# Reading a nanobody's grip on a helical bacterial surface

## The covered surface

Which part of the target does the binder cover? The target is an HPt domain-containing protein from Endozoicomonas, and the binder is a nanobody. The binder lies over two helical stretches of the target, one running from V26 to S41 and the other from L90 to D105. Together they offer greasy residues (L33, A37, I94), a ring (Y97), and several charges (D30, K34, D95, D99). Everything said here about structure or outcome is computed; none of it has been measured in a laboratory.

Target sequence: MLDLTNLQQITDGNRAMLNSLLSEFVRTTDSDLKDLANAVSSQQKDLITRLSHRIKGAASIVGASELAELTGELETKGKQAHPDDSSELLNKIIDCYNDVSKEIDLYK

What does the starting nanobody bring to this surface? Numbering simply runs along the chain. In CDR2, the binder's L52 and I55 meet the target's I94, with I55 also reaching L33 and Y97. The binder's R54 pairs with D30 and lies on Y97, D56 pairs with K34, and F57 covers A37 and N38. In CDR3, R101 pairs with D95 and D99, while W104 sits against S87 and L90 and its backbone hydrogen-bonds to N91.

Starting binder sequence: QVQLQESGGGLVQAGGSLRLSCATSTHLSDIGSIAWFRQAPGKEREFVAVLLLRIDFTDYANSVKNRFTISRDNAKNTVYLQMNSLKPEDTAVYYCAASNRSFWSDDSSKYANWGQGTQVTVSS

Here is the predicted structure of the unmutated complex.
């Protein structure tokens, strides 16, 4: 679920600029999630933490609050000495992002 | 509801190669994930490979890593399984399966839509 209030305020109602920011969000997040999935698969804790933090920040800006929450959870797990069940949380993140990206496509 | 149709199976000698195709009735952009499973006679269905279509992520069962490659052609609404260095143990009916949600899962119950299967037979 997207809440575009923040982006609409930042762009002052400029629909072309809003769509450009949403398109950039999708482009960069597609890439970051692929890198995150690989980092989880290879158990690279530092990379998991950094990528989760980056996606969380981007999700917060575009108003994808559930995606931001889930990536924040994965960021916290990446800092733990013995992270468990990261792949289940990753599946929730990817599934949530799929819903967000479809909503963006319908909006634009 | 997406429909799936496998093709490309057949008889091949050990060490050979085959490419399986999974044609979908909808654009691949409408599908969350596509996985390949296989079932040998008298055995349970087992996971082979998965493609998460949105982010283009792939993963494989340990038994096929470095021999099998999953890929796609968006223009043809088709996902492929390239199978190299085939062994008699790879003999099975191969199925493609789809979920409308993006799942990194080797659990067949997570996939709602299934093809009819294509037979692969590897002779020694």
């Amino acid at each position: 679920m997207l809440d575009l209030t923040n982006l609409q305020q930042i762009t002052d109602g400029n629909r072309a600029m809003l769509n450009s920011l949403l398109s950039e969000f999708v482009r960069t997040t597609d890439s970051d999630l692929k890198d995150l999935a690989n980092a989880v698969s290879s158990q690279q804790k530092d990379l998991i933490t950094r990528l989760s933090h980056r996606i969380k920040g981007a999700a917060s800006i575009v108003g994808a609050s559930e995606l931001a929450e889930l990536t924040g959870e994965l960021e916290t797990k990446g800092k733990q000495a013995h992270p468990d069940d990261s792949s289940e949380l990753l599946n929730k993140i990817i599934d949530c992002y799929n819903d967000v990206s479809k909503e963006i496509d319908l909006y634009k | 509801q997406v429909q799936l149709q496998e093709s490309g199976g057949g008889l091949v000698q050990a060490g050979g190669s085959l490419r399986l195709s999974c044609a979908t009735s909808t654009h691949l952009s409408d599908i969350g994930s596509i996985a390949w499973f296989r079932q040998a006679p008298g055995k349970e269905r087992e996971f082979v490979a998965v493609l998460l279509l949105r982010i283009d992520f792939t993963d494989y069962a340990n038994s096929v890593k470095n021999r099998f490659t999953i890929s796609r052609d968006n223009a043809k609404n088709t996902v492929y399984l390239q199978m190299n260095s085939l062994k008699p143990e790879d003999t099975a009916v191969y199925y493609c399966a789809a979920s409308n949600r993006s799942f990194w899962s080797d659990d067949s119950s997570k996939y709602a839509n299934w093809g009819q299967g294509t037979q692969v037979t590897v002779s020694s």

## Charged contacts and the loops near N98

What happens when both arginines change at once? The first step makes R54E + R101H in the starting design. R54 forms a salt bridge with the target's D30 and rests on Y97; R101 forms salt bridges with D95 and D99. How would the effect on binding be classified?

As decreased, and by a wide margin in the prediction. Neither new side chain is placed with confidence. E54 would bring negative charge towards D30, and histidine usually carries less positive charge than arginine, so lost charge pairing is a likely cause. The two substitutions' shares cannot be separated. The starting design stays the best design so far.

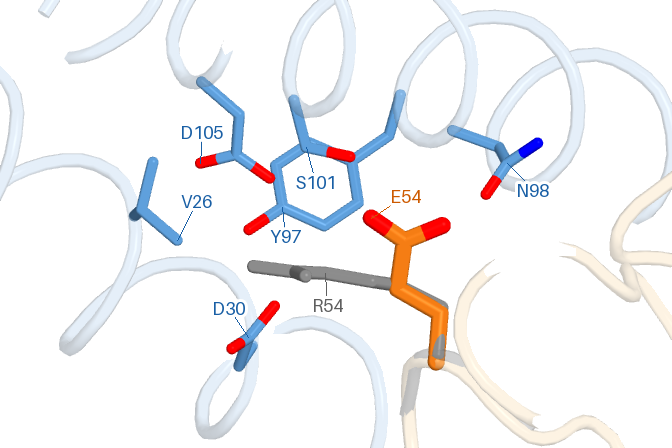
Close-up of R54E laid onto the earlier design's pose, with the old side chain gray, the new one orange, and target residues including D30 and Y97 blue. Each close-up shows one of several predicted models, with close polar atoms joined by dashes; the text follows the consensus of the predictions, so the two can differ.

Can the bare spot at G32 in CDR1 use a side chain? This step makes G32T, where glycine has no steady contact with the target. Assume the substitution is introduced: is binding predicted to drop?

No, it is predicted to stay level. T32 only grazes the target's N98, and the salt bridge from R101 to D95 is no longer seen. A marginal new contact may simply be too little to matter. The substitution is not carried forward.

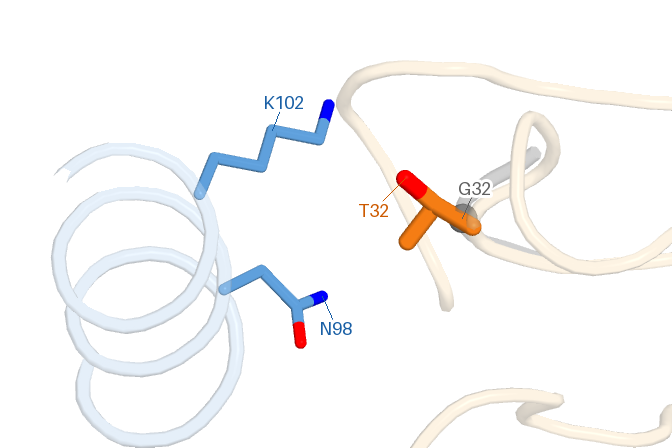
Close-up of G32T, with the target's N98 and K102 drawn.

Does S102 in CDR3 need its hydroxyl? The step is S102A, again in the starting design, where the serine lightly touches the target's N91, I94 and D95. Does the substitution disrupt the association?

No, the predicted association is essentially unaffected. A102 rests against N98 instead. Serine and alanine are both small, which may be why the exchange costs so little. The best design so far keeps S102.

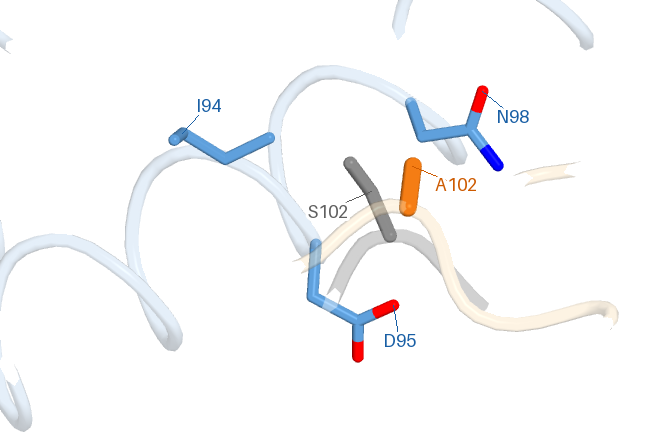
Close-up of S102A, with the target's I94, D95 and N98 drawn.

## The patch around A37 and N38

What if threonine at 32 arrives together with a new ring at 57? This step makes G32T + F57Y. G32 touches nothing steadily, while F57 covers the target's A37 and N38. Does the pair strengthen binding?

Yes, the model predicts stronger binding, and both substitutions are carried forward. T32 lightly touches N98 and K102, and Y57 keeps the contacts with A37 and N38, though W104 loses its backbone hydrogen bond to N91. G32T alone left the prediction level, so the gain may come from tyrosine or from the combination. The contacts do not settle which.

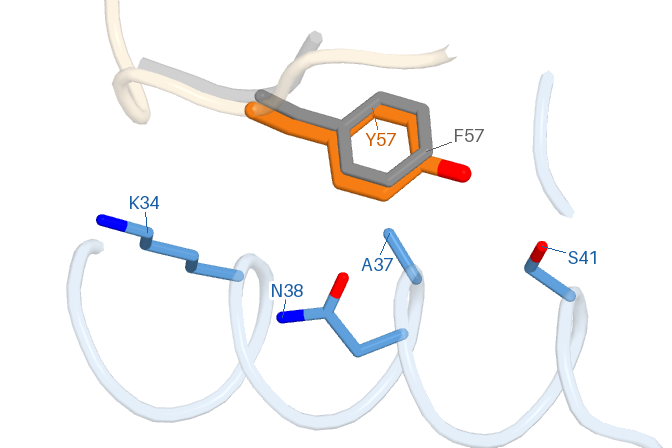
Close-up of F57Y, with target residues K34, A37, N38 and S41 drawn.

Can a small polar residue replace that ring while lysine stands in for arginine? The step is Y57T + R101K. Y57 lies over A37 and N38, and R101 sits against D95 and forms a salt bridge with it. Is complex formation favoured or disfavoured?

Disfavoured, and strongly so in the prediction. Neither T57 nor K101 is confidently placed. Threonine has no ring to cover A37 and N38, which may contribute, but lysine keeps the positive charge, so charge alone does not explain the loss. Blame cannot be divided, and the best design so far is unchanged.

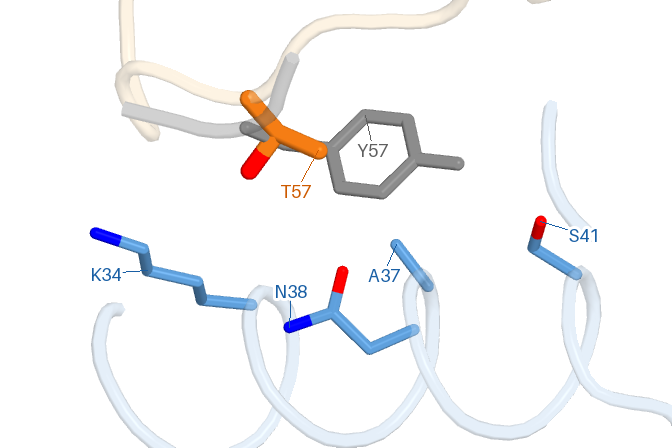
Close-up of Y57T, with target residues K34, A37, N38 and S41 drawn.

What about a longer acid beside a residue with no side chain? This step makes D56E + Y57G. D56 forms a salt bridge with the target's K34, and Y57 covers A37 and N38. How would the effect be classified?

As a large predicted decrease. Neither position is confidently placed afterwards. Glutamate keeps the negative charge, whereas glycine removes the whole ring, so the emptied position 57 is a reasonable suspect, though the pair does not prove it. Both D56 and Y57 are retained.

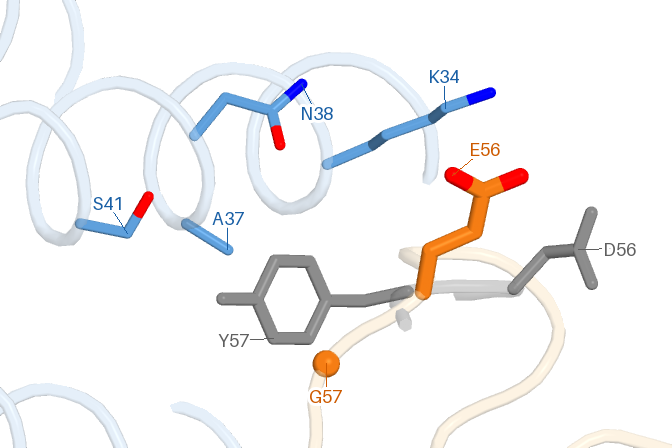
Close-up of Y57G and D56E, with target residues K34, A37, N38 and S41 drawn.

## CDR3 against N91 and D95

Is any greasy side chain good enough at 103? The step is F103L, replacing a phenylalanine that sits against the target's N91. Assume it is introduced: is binding predicted to drop?

Yes, it is predicted to drop sharply. Yet L103 still meets N91, and W104 even regains its backbone hydrogen bond to that residue, so the listed contacts do not account for the loss. Leucine lacks an aromatic ring, and that may be what is missed. F103 stays.

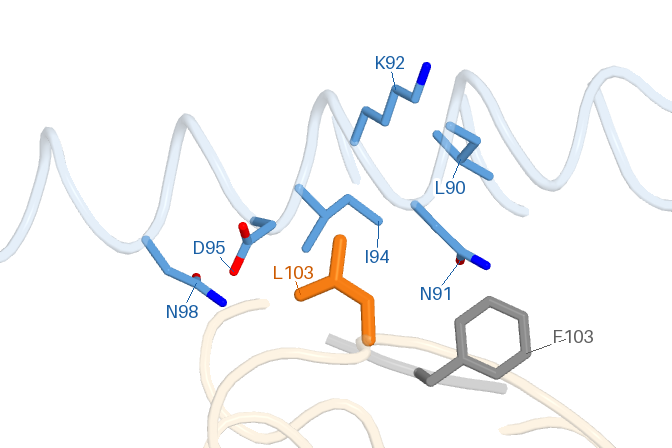
Close-up of F103L, with target residues including L90, N91 and I94 drawn.

Could a charge at 102 work alongside a smaller residue at 103? This step makes S102R + F103V. S102 meets the target's I94 and D95 and makes a backbone hydrogen bond to D95; F103 lies on N91. Does the pair disrupt the association?

Yes, the predicted association is badly disrupted, with neither residue confidently placed. Arginine's positive charge might seem suited to D95, so its bulk may be a problem, and valine again removes the ring. Those effects are tangled together here. The best design so far keeps both original residues.

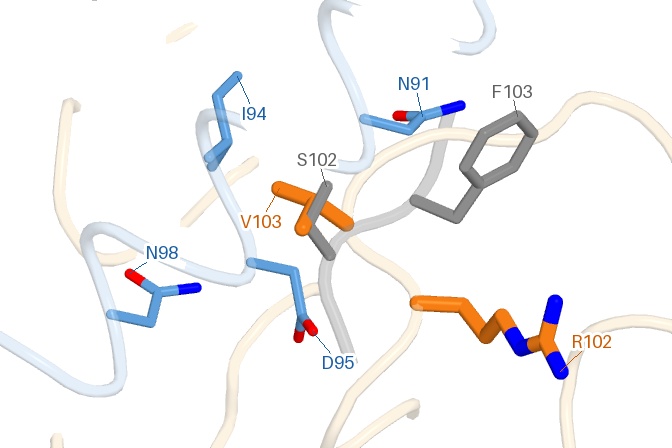
Close-up of S102R and F103V, with the target's N91, I94, D95 and N98 drawn.

## CDR2 and CDR3 across both helices

Would a greasy side chain without a ring serve at 57? Y57L is tried alone, replacing the tyrosine that covers A37 and N38. Does it strengthen binding?

No, the prediction is for much weaker binding, and L57 has no confident placement. Leucine is nonpolar and sizeable but not aromatic, so the result suggests that the ring matters here beyond mere greasiness. Y57 remains.

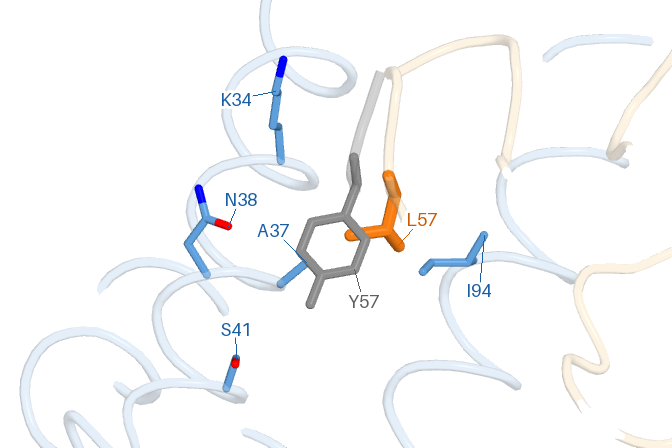
Close-up of Y57L, with target residues including K34, A37, N38 and I94 drawn.

What if S102 loses its side chain altogether? The step is S102G. The serine touches I94 and D95, and its backbone hydrogen-bonds to D95. Is complex formation favoured or disfavoured?

Favoured, by the model's prediction, and G102 is carried forward. The backbone bond to D95 survives. Elsewhere T32 gains a hydrogen bond to N98, R54 settles on Y97 and F103 reaches L90, while D56 loses its salt bridge with K34. Perhaps the smaller residue lets the neighbouring contacts settle better.

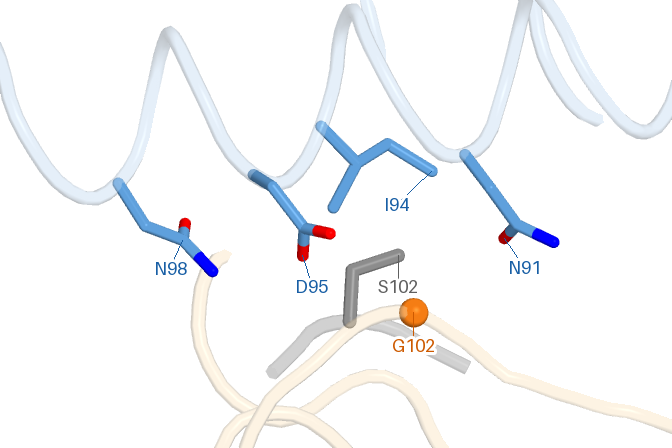
Close-up of S102G, with the target's N91, I94, D95 and N98 drawn.

Can CDR2 gain by carrying larger rings? This step makes L52F + Y57W. L52 sits against the target's I94, and Y57 covers A37 and N38. How would the effect be classified?

As decreased, with a large predicted loss. F52 merely brushes N91 and gives up I94. W57 keeps A37 and hydrogen-bonds to N38, and W104 meets S87, but T32 loses its bond to N98, I55 loses D30 and F103 loses L90. The added bulk may upset the fit, though which substitution is responsible stays open. Neither is kept.

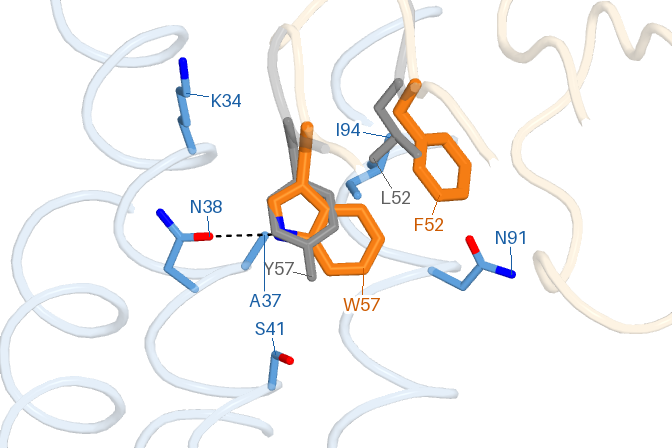
Close-up of Y57W and L52F, with target residues including A37, N38, N91 and I94 drawn.

Could grease replace charge at 54 while a ring fills 102? The step is R54L + G102Y. R54 pairs with D30 and lies on Y97; G102 makes a backbone hydrogen bond to D95. Assume both are introduced: is binding predicted to drop?

Yes, and by a wide margin. Neither new residue is confidently placed. Leucine cannot form a salt bridge with D30, and tyrosine puts bulk where glycine had none; either could contribute. The best design so far keeps R54 and G102.

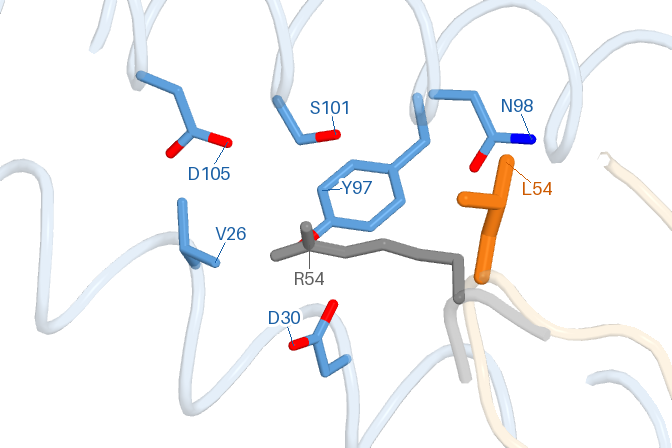
Close-up of R54L laid onto the earlier design's pose, with target residues including D30 and Y97 drawn.

## CDR3 beside L90 and N91

Does the ring at 103 tolerate a hydroxyl? F103Y replaces a phenylalanine that lies against L90 and N91 and makes a backbone hydrogen bond to N91. Does it disrupt the association?

No, the predicted association stays about level. Y103 keeps all those contacts and adds I94. Keeping the aromatic ring is the likely reason so little changes. The phenylalanine is retained.

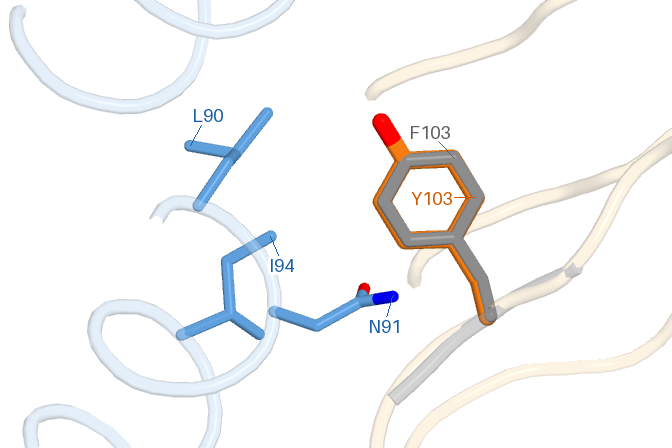
Close-up of F103Y, with the target's L90, N91 and I94 drawn.

What do an acid in CDR1 and a polar residue at 104 do together? This step makes S29D + W104N. S29 barely reaches the target's K102, and W104 only skims N91. Does the pair strengthen binding?

No, binding is predicted to get much weaker. Neither new residue has a steady contact. T32 loses its bond to N98, L52 loses I94 and R54 loses Y97. Aspartate could in principle suit K102's positive charge, but no such pairing appears. The contacts do not show which substitution does the harm, and neither is kept.

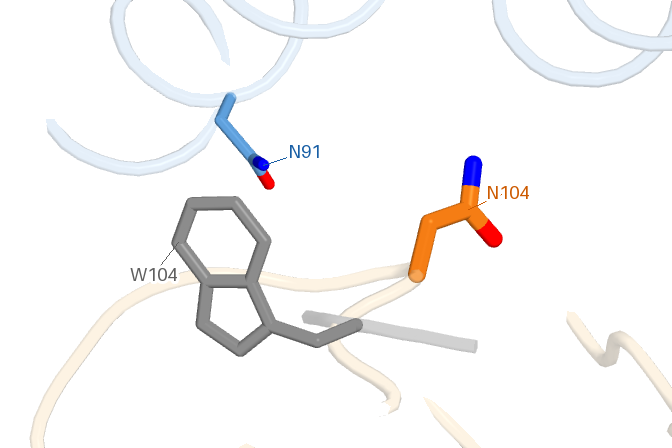
Close-up of W104N, with the target's N91 drawn.

Is the large ring at 104 needed at all? W104S is made alone, replacing the tryptophan that only skims N91. Is complex formation favoured or disfavoured?

Favoured, in the model's prediction, and S104 is carried forward. The serine has no steady contact, so the gain does not come from a new one; shedding a bulky, greasy side chain with little to hold may help. Losing tryptophan is thus not harmful in itself, which draws suspicion to S29D in the previous pair, although asparagine is not serine.

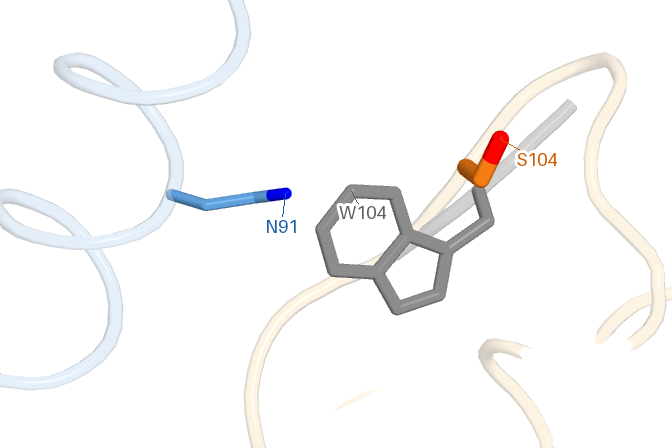
Close-up of W104S, with the target's N91 drawn.

## The D95 and D99 pair, and A37 again

Can a ring do the work of the charge at 101? The step is R101Y, alone. R101 sits against D95 and forms salt bridges with D95 and D99. How would the effect be classified?

As decreased, with a large predicted loss and no confident placement for Y101. Tyrosine is normally uncharged, so it cannot replace the salt bridges to two acidic residues. R101 stays.

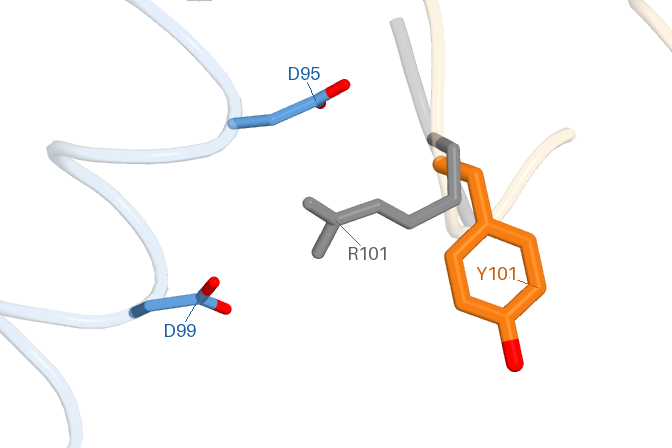
Close-up of R101Y laid onto the earlier design's pose, with the target's D95 and D99 drawn.

How much does the hydroxyl at 57 matter? Y57F takes it away from the tyrosine that covers A37 and N38. Assume it is introduced: is binding predicted to drop?

No, it is predicted to stay about level. F57 covers the same two residues, which suggests that the ring counts for more than the hydroxyl. Y57 is kept.

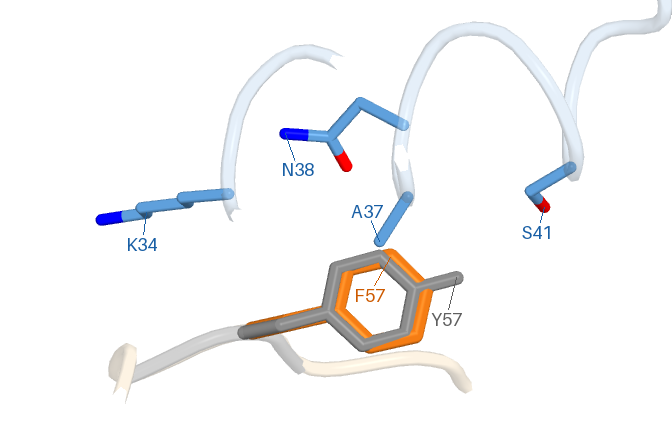
Close-up of Y57F, with target residues K34, A37, N38 and S41 drawn.

## The assembled interface

Which design comes out on top? It is the one carrying G32T, F57Y, S102G and W104S, predicted to bind far better than the starting nanobody.

Final binder sequence: QVQLQESGGGLVQAGGSLRLSCATSTHLSDITSIAWFRQAPGKEREFVAVLLLRIDYTDYANSVKNRFTISRDNAKNTVYLQMNSLKPEDTAVYYCAASNRGFSSDDSSKYANWGQGTQVTVSS

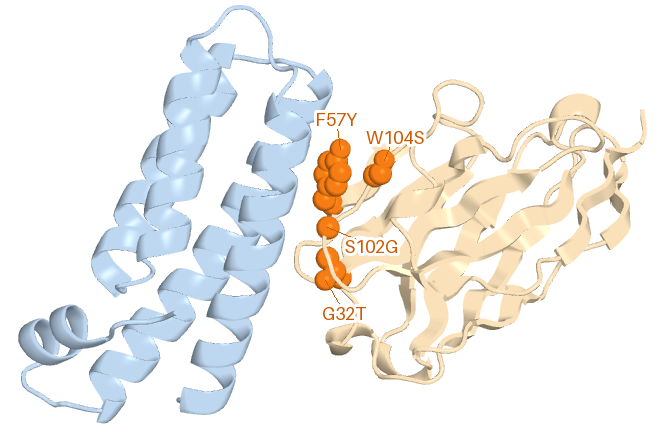
The whole final complex, with the target pale blue, the binder pale orange, and the side chains that differ from the start shown as orange spheres.

## What this surface wants from a binder

Which positions carry the interface? The predictions favor arginine at 101, facing D95 and D99: tyrosine alone fails there, and lysine and histidine fail in pairs. They also favor arginine at 54, for D30 and Y97, though both replacements were tested only alongside other changes. L52 and I55 supply the greasy contacts with I94, L33 and Y97.

Where does a ring belong? At 57, over A37 and N38, phenylalanine and tyrosine both serve, while leucine alone fails; threonine, glycine and tryptophan fail only in combinations. At 103, against L90, N91 and I94, phenylalanine and tyrosine are again interchangeable, leucine fails alone, and valine fails in a pair.

Where is less better? Position 102 favors a small residue, glycine above all, with its backbone bonded to D95; arginine and tyrosine there appear only in losing pairs. Position 104 does not need tryptophan, and serine is predicted to do better. Threonine at 32 is tolerated, with its own benefit unproven. The D56 salt bridge with K34 is absent from the final interface, so its importance remains open.

What should be avoided? The predictions advise against removing the charge at 101 or the ring at 57 or 103, and urge caution about adding bulk at 102.